The chemical problem at this site is to pair with a surface where oily and charged side chains lie close together: covering the first can pay, while stripping water from the second carries a cost. The target is a DUF1018 domain-containing protein from Flavobacteriales. Every structure and binding outcome here is computed, not measured.

Target sequence: MKHSAQLHKKLYSLYKEKGLTDDRRELVLNFTDGRTNNSSELSTNEIISFISLLAGEKPKKKSPELNVKKLFHLCHLYGWKKFDAEKNKNVVDTEHLNEWLIKYGKYHKQLNDHTQQEINKVTVQFEMVVNKLLKAI

Starting binder, a 63-residue minibinder: MSPEEEMEKVAKEFLERMEELEKLYKESTDPEEKGSLEGHMGFSYMLFFVQMRRIMKRMRAAQ

Predicted complex (target, then binder):
């Protein structure tokens, strides 16, 4: 609740700075493709995106969602995991994964720079590595 | 700031944003990302229109 109030304060300050206060409902309605004209009905992620667009910030270079579930499962099997105290559980050690993707992965770039099709292909590539390890034990 | 200067600022911000979005759109190979970028471009056009309309309304009210 506190972070939502701070985001709304920033949003209303931005409307005033840009001279858009009287247009705010039209902008929210357009942003939501007709779902609502009321910024209080935006999710936290939506209000952050809306603020970014109104402020003229550079768009983020990130696909909406990558399915990395199998690749991360293989990382856990291979031992590329580390304890995350905030989540109180083991998470994938993305430093090792990114080193492997850059050096040996078919596309030689970091995880977040891959498309979904590229993720699918490097997942098959890494599966072969994991399977060889499992056979050698 | 004069209305002419304000319109130039708004147009510059719009053109710079569209240039960035078009670059990301051209570089993307993910249909879902392209759809999201198209939505952002559409909103940017609407924002530009609303800002210009607001400036023109203020100019008419001042006459």
């Amino acid at each position: 609740m506190k972070h939502s109030a701070q985001l709304h304060k920033k949003l209303y300050s931005l409307y005033k700075e840009k001279g858009l206060t009287d247009d705010r409902r039209e902008l929210v309605l357009n942003f939501t493709d007709g779902r609502t004209n009321n910024s209080s009905e935006l999710s936290t992620n939506e209000i952050i995106s809306f603020i970014s667009l109104l402020a003229g910030e550079k768009p983020k270079k990130k696909s909406p969602e990558l399915n990395v579930k199998k690749l991360f499962h293989l990382c856990h099997l291979y031992g590329w995991k580390k304890f995350d105290a905030e989540k109180n559980k083991n998470v994938v050690d993305t430093e090792h994964l990114n080193e492997w993707l850059i050096k040996y992965g078919k596309y030689h770039k970091q995880l977040n720079d891959h498309t979904q099709q590229e993720i699918n292909k490097v997942t098959v590539q890494f599966e072969m590595v994991v399977n060889k390890l499992l056979k050698a034990i | 700031m004069s209305p002419e200067e304000e319109m130039e600022k708004v147009a510059k911000e719009f053109l710079e944003r569209m240039e960035e979005l078009e670059k990301l759109y051209k570089e993307s190979t993910d249909p879902e990302e392209k759809g999201s970028l198209e939505g952002h471009m559409g909103f940017s056009y609407m924002l530009f229109f609303v800002q210009m309309r607001r400036i023109m309304k203020r100019m008419r009210a001042a006459q």

Substitutions are always in the binder, and each candidate is compared with the parent sequence, the best design so far. The starting binder has no reliably modelled placement on the target, so its contacts are unknown.

True or false: with E19R+K34R, a charge reversal in helix 1 and a conservative swap in helix 2, predicted binding falls below the parent's?

Result: False; it is about the same. The placement remains uncertain, and the parent stays.

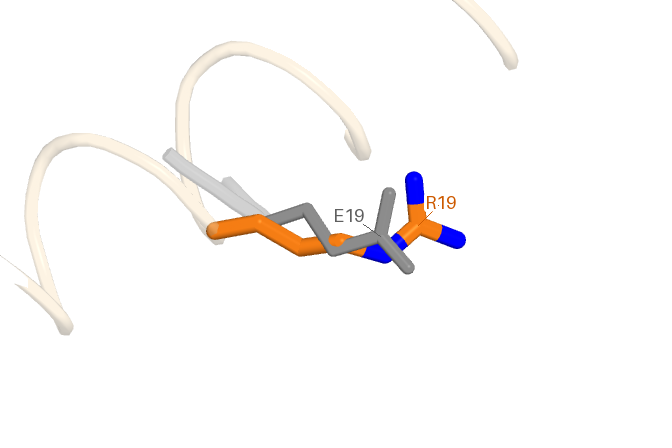
E19R, with no target residue near enough to draw; close-ups show old side chains in gray, new ones in orange and target residues in blue. Each close-up shows one of several predicted models, with close polar atoms joined by dashes; the text counts only contacts that most of the models share.

Would E13R+R53Y, reversing a charge in helix 1 and removing one from helix 2, be worth keeping?

Result: No, predicted binding declines. Without a dependable pose, contacts cannot explain why.

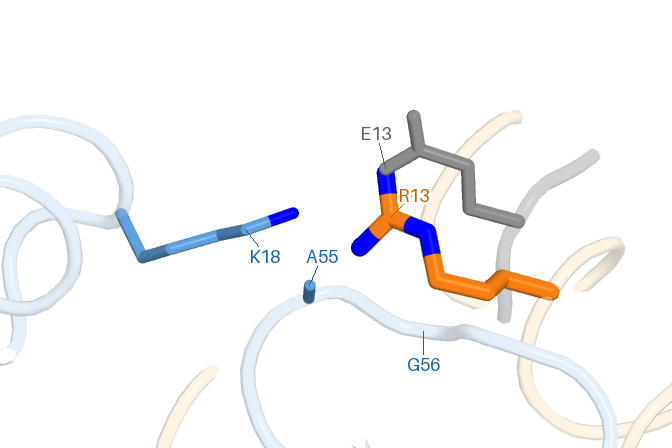
E13R beside target Lys18, Ala55 and Gly56.

What is your best estimate for E13D+E33D, which shortens an acid in each helix: stronger, weaker or preserved binding?

Result: Preserved, by this prediction. The binder still finds no clear placement, and the parent stays.

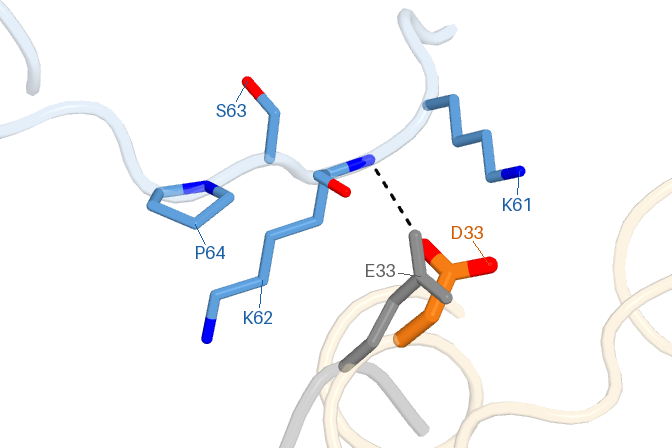
E33D beside target Lys61, Lys62, Ser63 and Pro64.

How would F43M+Q51E, removing a ring and adding an acid in helix 2, change the interaction?

Result: It is predicted to weaken it, so the pair is dropped. There are still no trustworthy contacts to interpret.

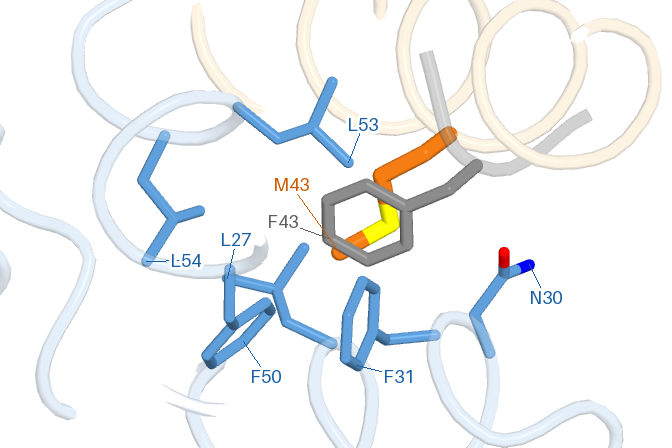
F43M beside target Leu27, Phe31, Phe50 and Leu53.

True or false: R17I+L24Q, making one helix 1 position oily and another polar, lowers predicted binding?

Result: False; it improves, and this candidate becomes the parent. A credible pose appears, with binder Ile17 against target Gly56 and binder Gln24 hydrogen-bonded to the backbone of target Lys60. Removing a positive charge near this lysine-rich loop may also help, but neither substitution can be credited alone.

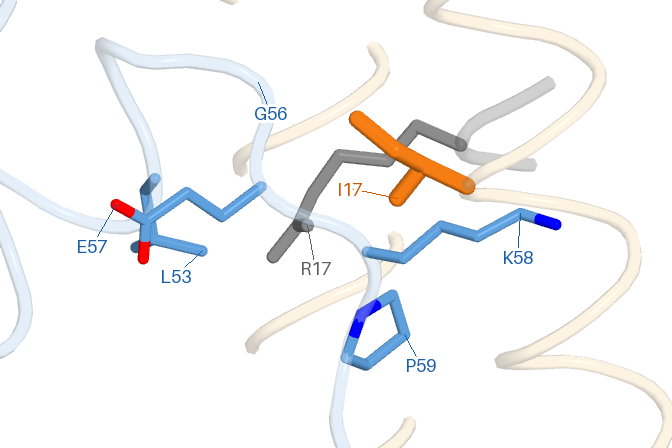
R17I beside target Leu53, Gly56 and Pro59.

Binder Met59, in helix 2, makes no lasting target contact. Would M59E be worth adopting?

Result: Not especially; predicted binding barely changes. The glutamate also finds no steady partner, which probably explains the indifference.

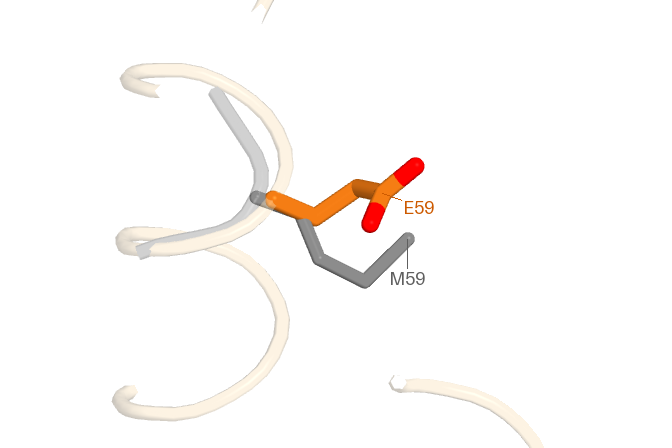
M59E, with no target residue near enough to draw.

Binder Phe43, in helix 2, nestles among target Leu27, Phe31, Phe50, Leu53 and Leu54. Would you expect F43L to strengthen, weaken or preserve binding?

Result: It weakens predicted binding greatly and is discarded. The pose becomes unreliable. Leucine is oily too, but probably cannot fill the space that the broad, flat ring occupies.

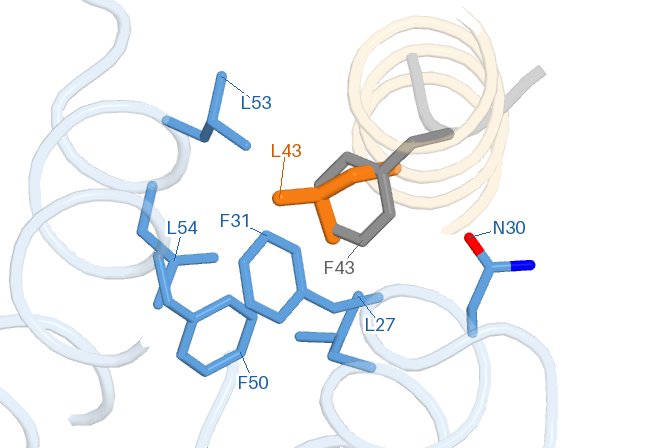
F43L among target Leu27, Phe31, Phe50, Leu53 and Leu54.

Binder Glu13 forms a salt bridge with target Lys18, and binder Met46, in helix 2, rests on target Glu26 and Asn30. How would E13Y+M46Y change the interaction?

Result: It is predicted to change little, so the parent stays. Tyr13 loses the bridge, while Tyr46 keeps methionine's contacts, reaches target Leu27 and hydrogen-bonds to Glu26. Loss and gain may cancel, or both may be minor.

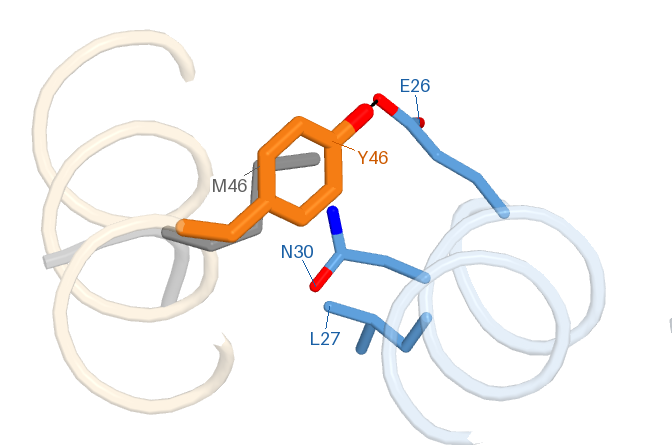
M46Y beside target Glu26, Leu27 and Asn30.

Binder Phe43 sits in its oily cluster, and binder Arg54, along the same helix, pairs with target Asp23. True or false: F43Y+R54Y lowers predicted binding?

Result: True, and by a lot; the pose is no longer dependable and the pair is dropped. A buried hydroxyl, a lost salt bridge or both could be responsible.

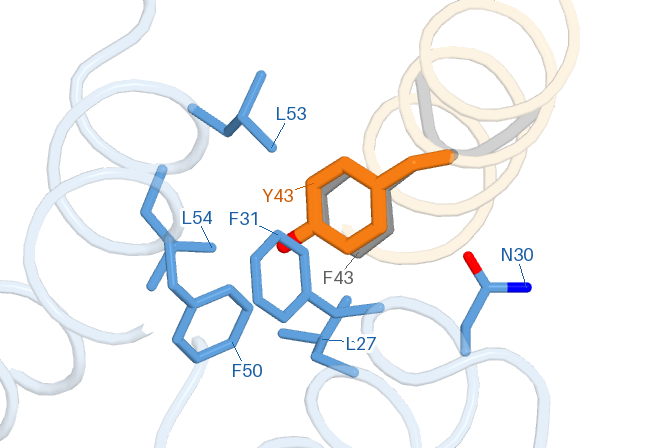
F43Y among target Leu27, Phe31, Phe50 and Leu54.

In helix 1, binder Ile17 touches target Gly56 and binder Glu27 pairs with target Lys61. Would I17K+E27Q be worth keeping?

Result: No, predicted binding falls steeply, and the placement becomes uncertain. Together these substitutions make the binder more positive beside the target's lysine-rich loop, a plausible source of repulsion, though their effects are not separated.

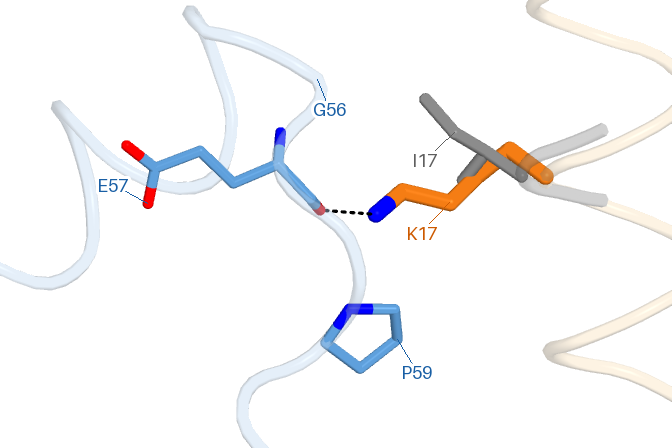
I17K beside target Gly56, Glu57 and Pro59.

Binder Glu33 grazes target Lys62, while binder Phe43 contacts the target's leucines and phenylalanines. What is your estimate for E33D+F43L?

Result: Much weaker predicted binding, with no clear pose, so the parent stays. F43L does this alone, so there is no need to blame Asp33.

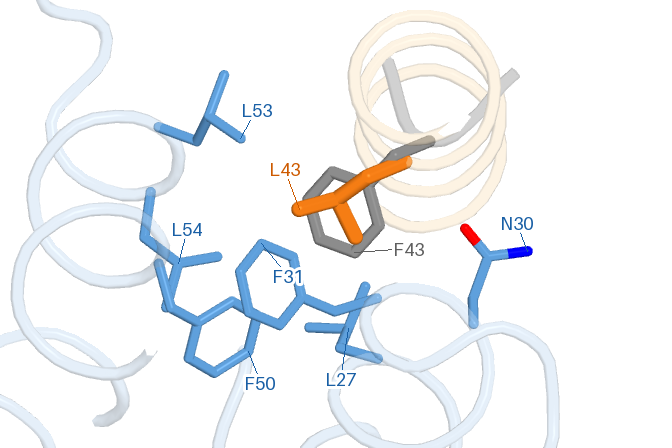
F43L beside target Leu27, Phe31, Phe50 and Leu53.

Binder His40, in helix 2, lies against target Leu53 and Pro59. How would H40L change the interaction?

Result: It is predicted to strengthen it greatly, giving a new parent. Leu40 packs against target Phe31. Binder Ile17 now reaches target Leu53 and binder Glu13 touches target Gly56, although binder Lys9 approaches the like-charged target Lys18. Replacing a polar ring with hydrocarbon probably extends the water-excluding patch around binder Phe43 and lets both helices settle.

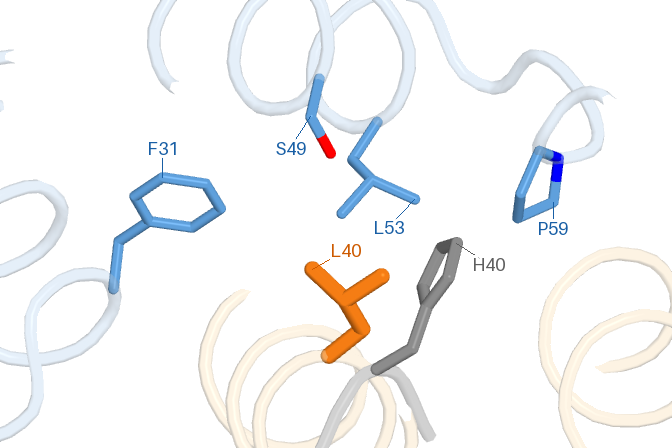
H40L beside target Phe31, Ser49, Leu53 and Pro59.

Neither binder Thr29, in the connecting loop, nor binder Glu32, in helix 2, holds a steady target contact. True or false: T29S+E32R lowers predicted binding?

Result: False; it is about equal, and the parent stays. Arg32 touches target Pro64 and Leu66 and hydrogen-bonds to the backbone of target Asn112 and His114. Binder Leu47 gains target Leu53, but binder Glu16 and Ile17 lose target Lys58 and Pro59, respectively. The new contacts may merely offset the lost ones.

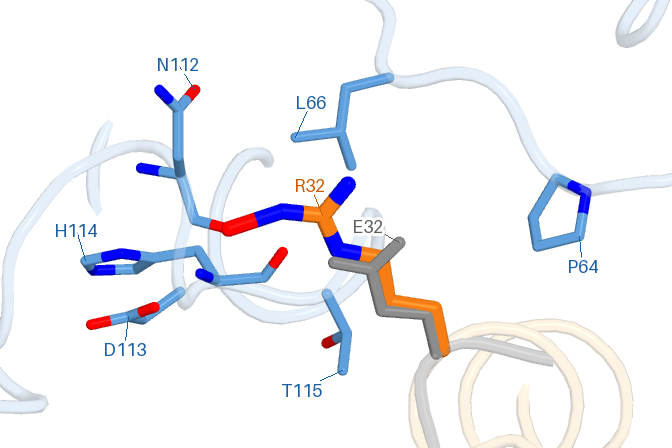
E32R beside target Pro64, Leu66, Asn112 and His114, with the old binder laid onto the new pose.

In helix 2, binder Gly42 brushes target Asn30, and binder Leu47 leans on target Leu27 and Leu54. Would G42L+L47D be worth adopting?

Result: No, predicted binding drops sharply and no reliable pose remains. Burying aspartate against leucines is probably costly, and added bulk at position 42 may contribute.

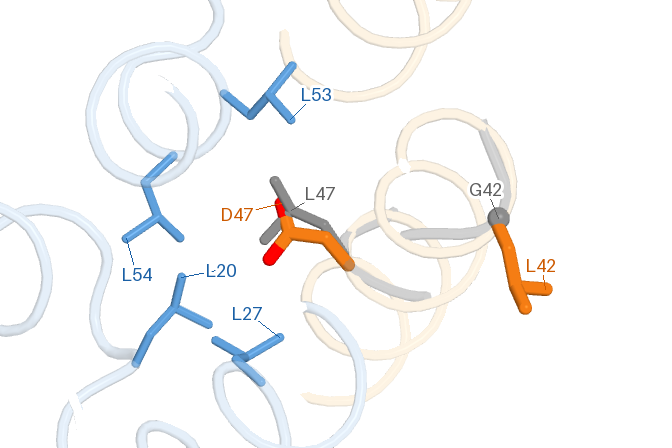
L47D from G42L+L47D, laid onto the earlier design's pose beside target Leu20, Leu27, Leu53 and Leu54.

Binder Glu16, in helix 1, lies against target Lys58, while binder Ser36, in helix 2, has no steady target partner. Would you estimate that E16G+S36R strengthens, weakens or preserves binding?

Result: Strengthens, by this prediction, and the candidate becomes the parent. Gly16 only skims Lys58, and Arg36 sits near the like-charged target Lys62. These contacts do not explain the gain, and neither substitution is tested alone.

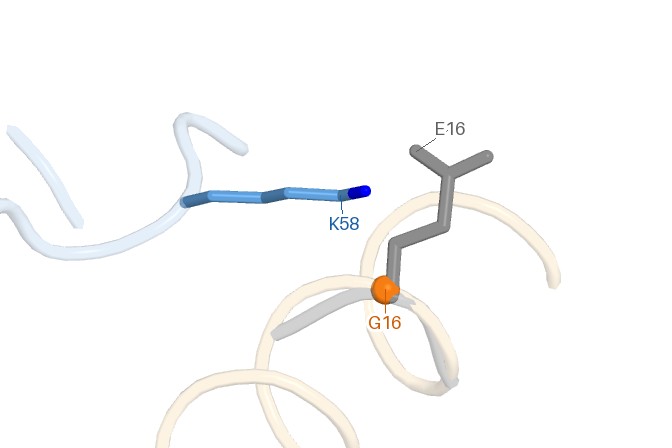
E16G beside target Lys58.

Binder Ala11, in helix 1, has no persistent target contact. How would A11E change the interaction?

Result: It is predicted to make little difference, and the parent stays. Glu11 likewise finds no partner and probably remains in water.

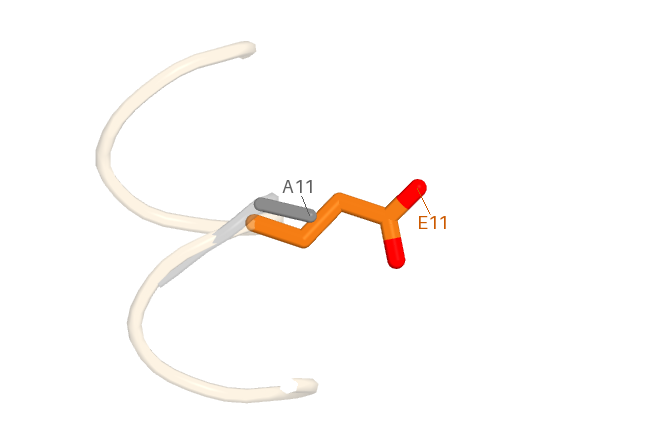
A11E, with no target residue near enough to draw.

The best design overall carries E16G+R17I+L24Q+S36R+H40L. It has a confidently modelled interface and far better predicted binding than the start.

Final sequence: MSPEEEMEKVAKEFLGIMEELEKQYKESTDPEEKGRLEGLMGFSYMLFFVQMRRIMKRMRAAQ

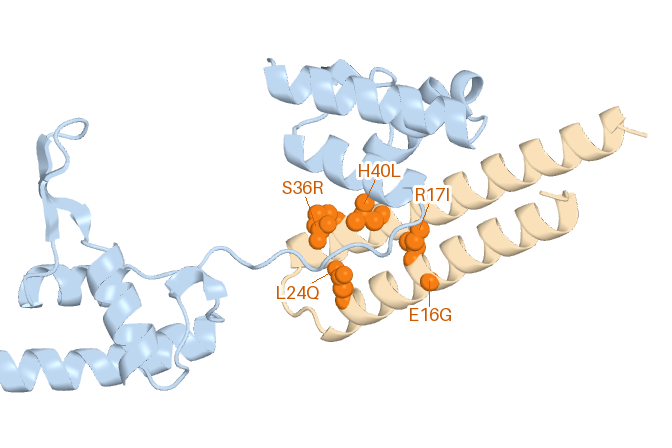
The final complex, with the target pale blue, the binder pale orange and side chains that differ from the start as orange spheres.

What does this target want from a binder? The predictions favor a nonpolar center on helix 2: Phe43 among target Leu27, Phe31, Phe50 and Leu53, flanked by Leu40 on target Phe31 and Leu47 on target Leu27 and Leu54. Single substitutions support phenylalanine over leucine at 43 and leucine over histidine at 40.

The other preferences rest on paired substitutions and modelled contacts. On helix 1, the predictions favor an oily Ile17 against target Leu53, Gly56 and Pro59, and a polar Gln24, which now hydrogen-bonds to the backbone of target Pro59. Around the edge, binder Glu13 and Glu27 meet target Lys18 and Lys61, while binder Arg53 and Arg54 meet target Asp23, with Arg53 also reaching Glu26. The Glu13 bridge appears dispensable, at least alongside M46Y.

The predictions argue against shrinking binder Phe43 and, less directly, against a hydroxyl there, an acid at 47 or a positive charge at 17. Binder positions 11 and 59, which make no steady target contact, accept glutamate with little predicted effect.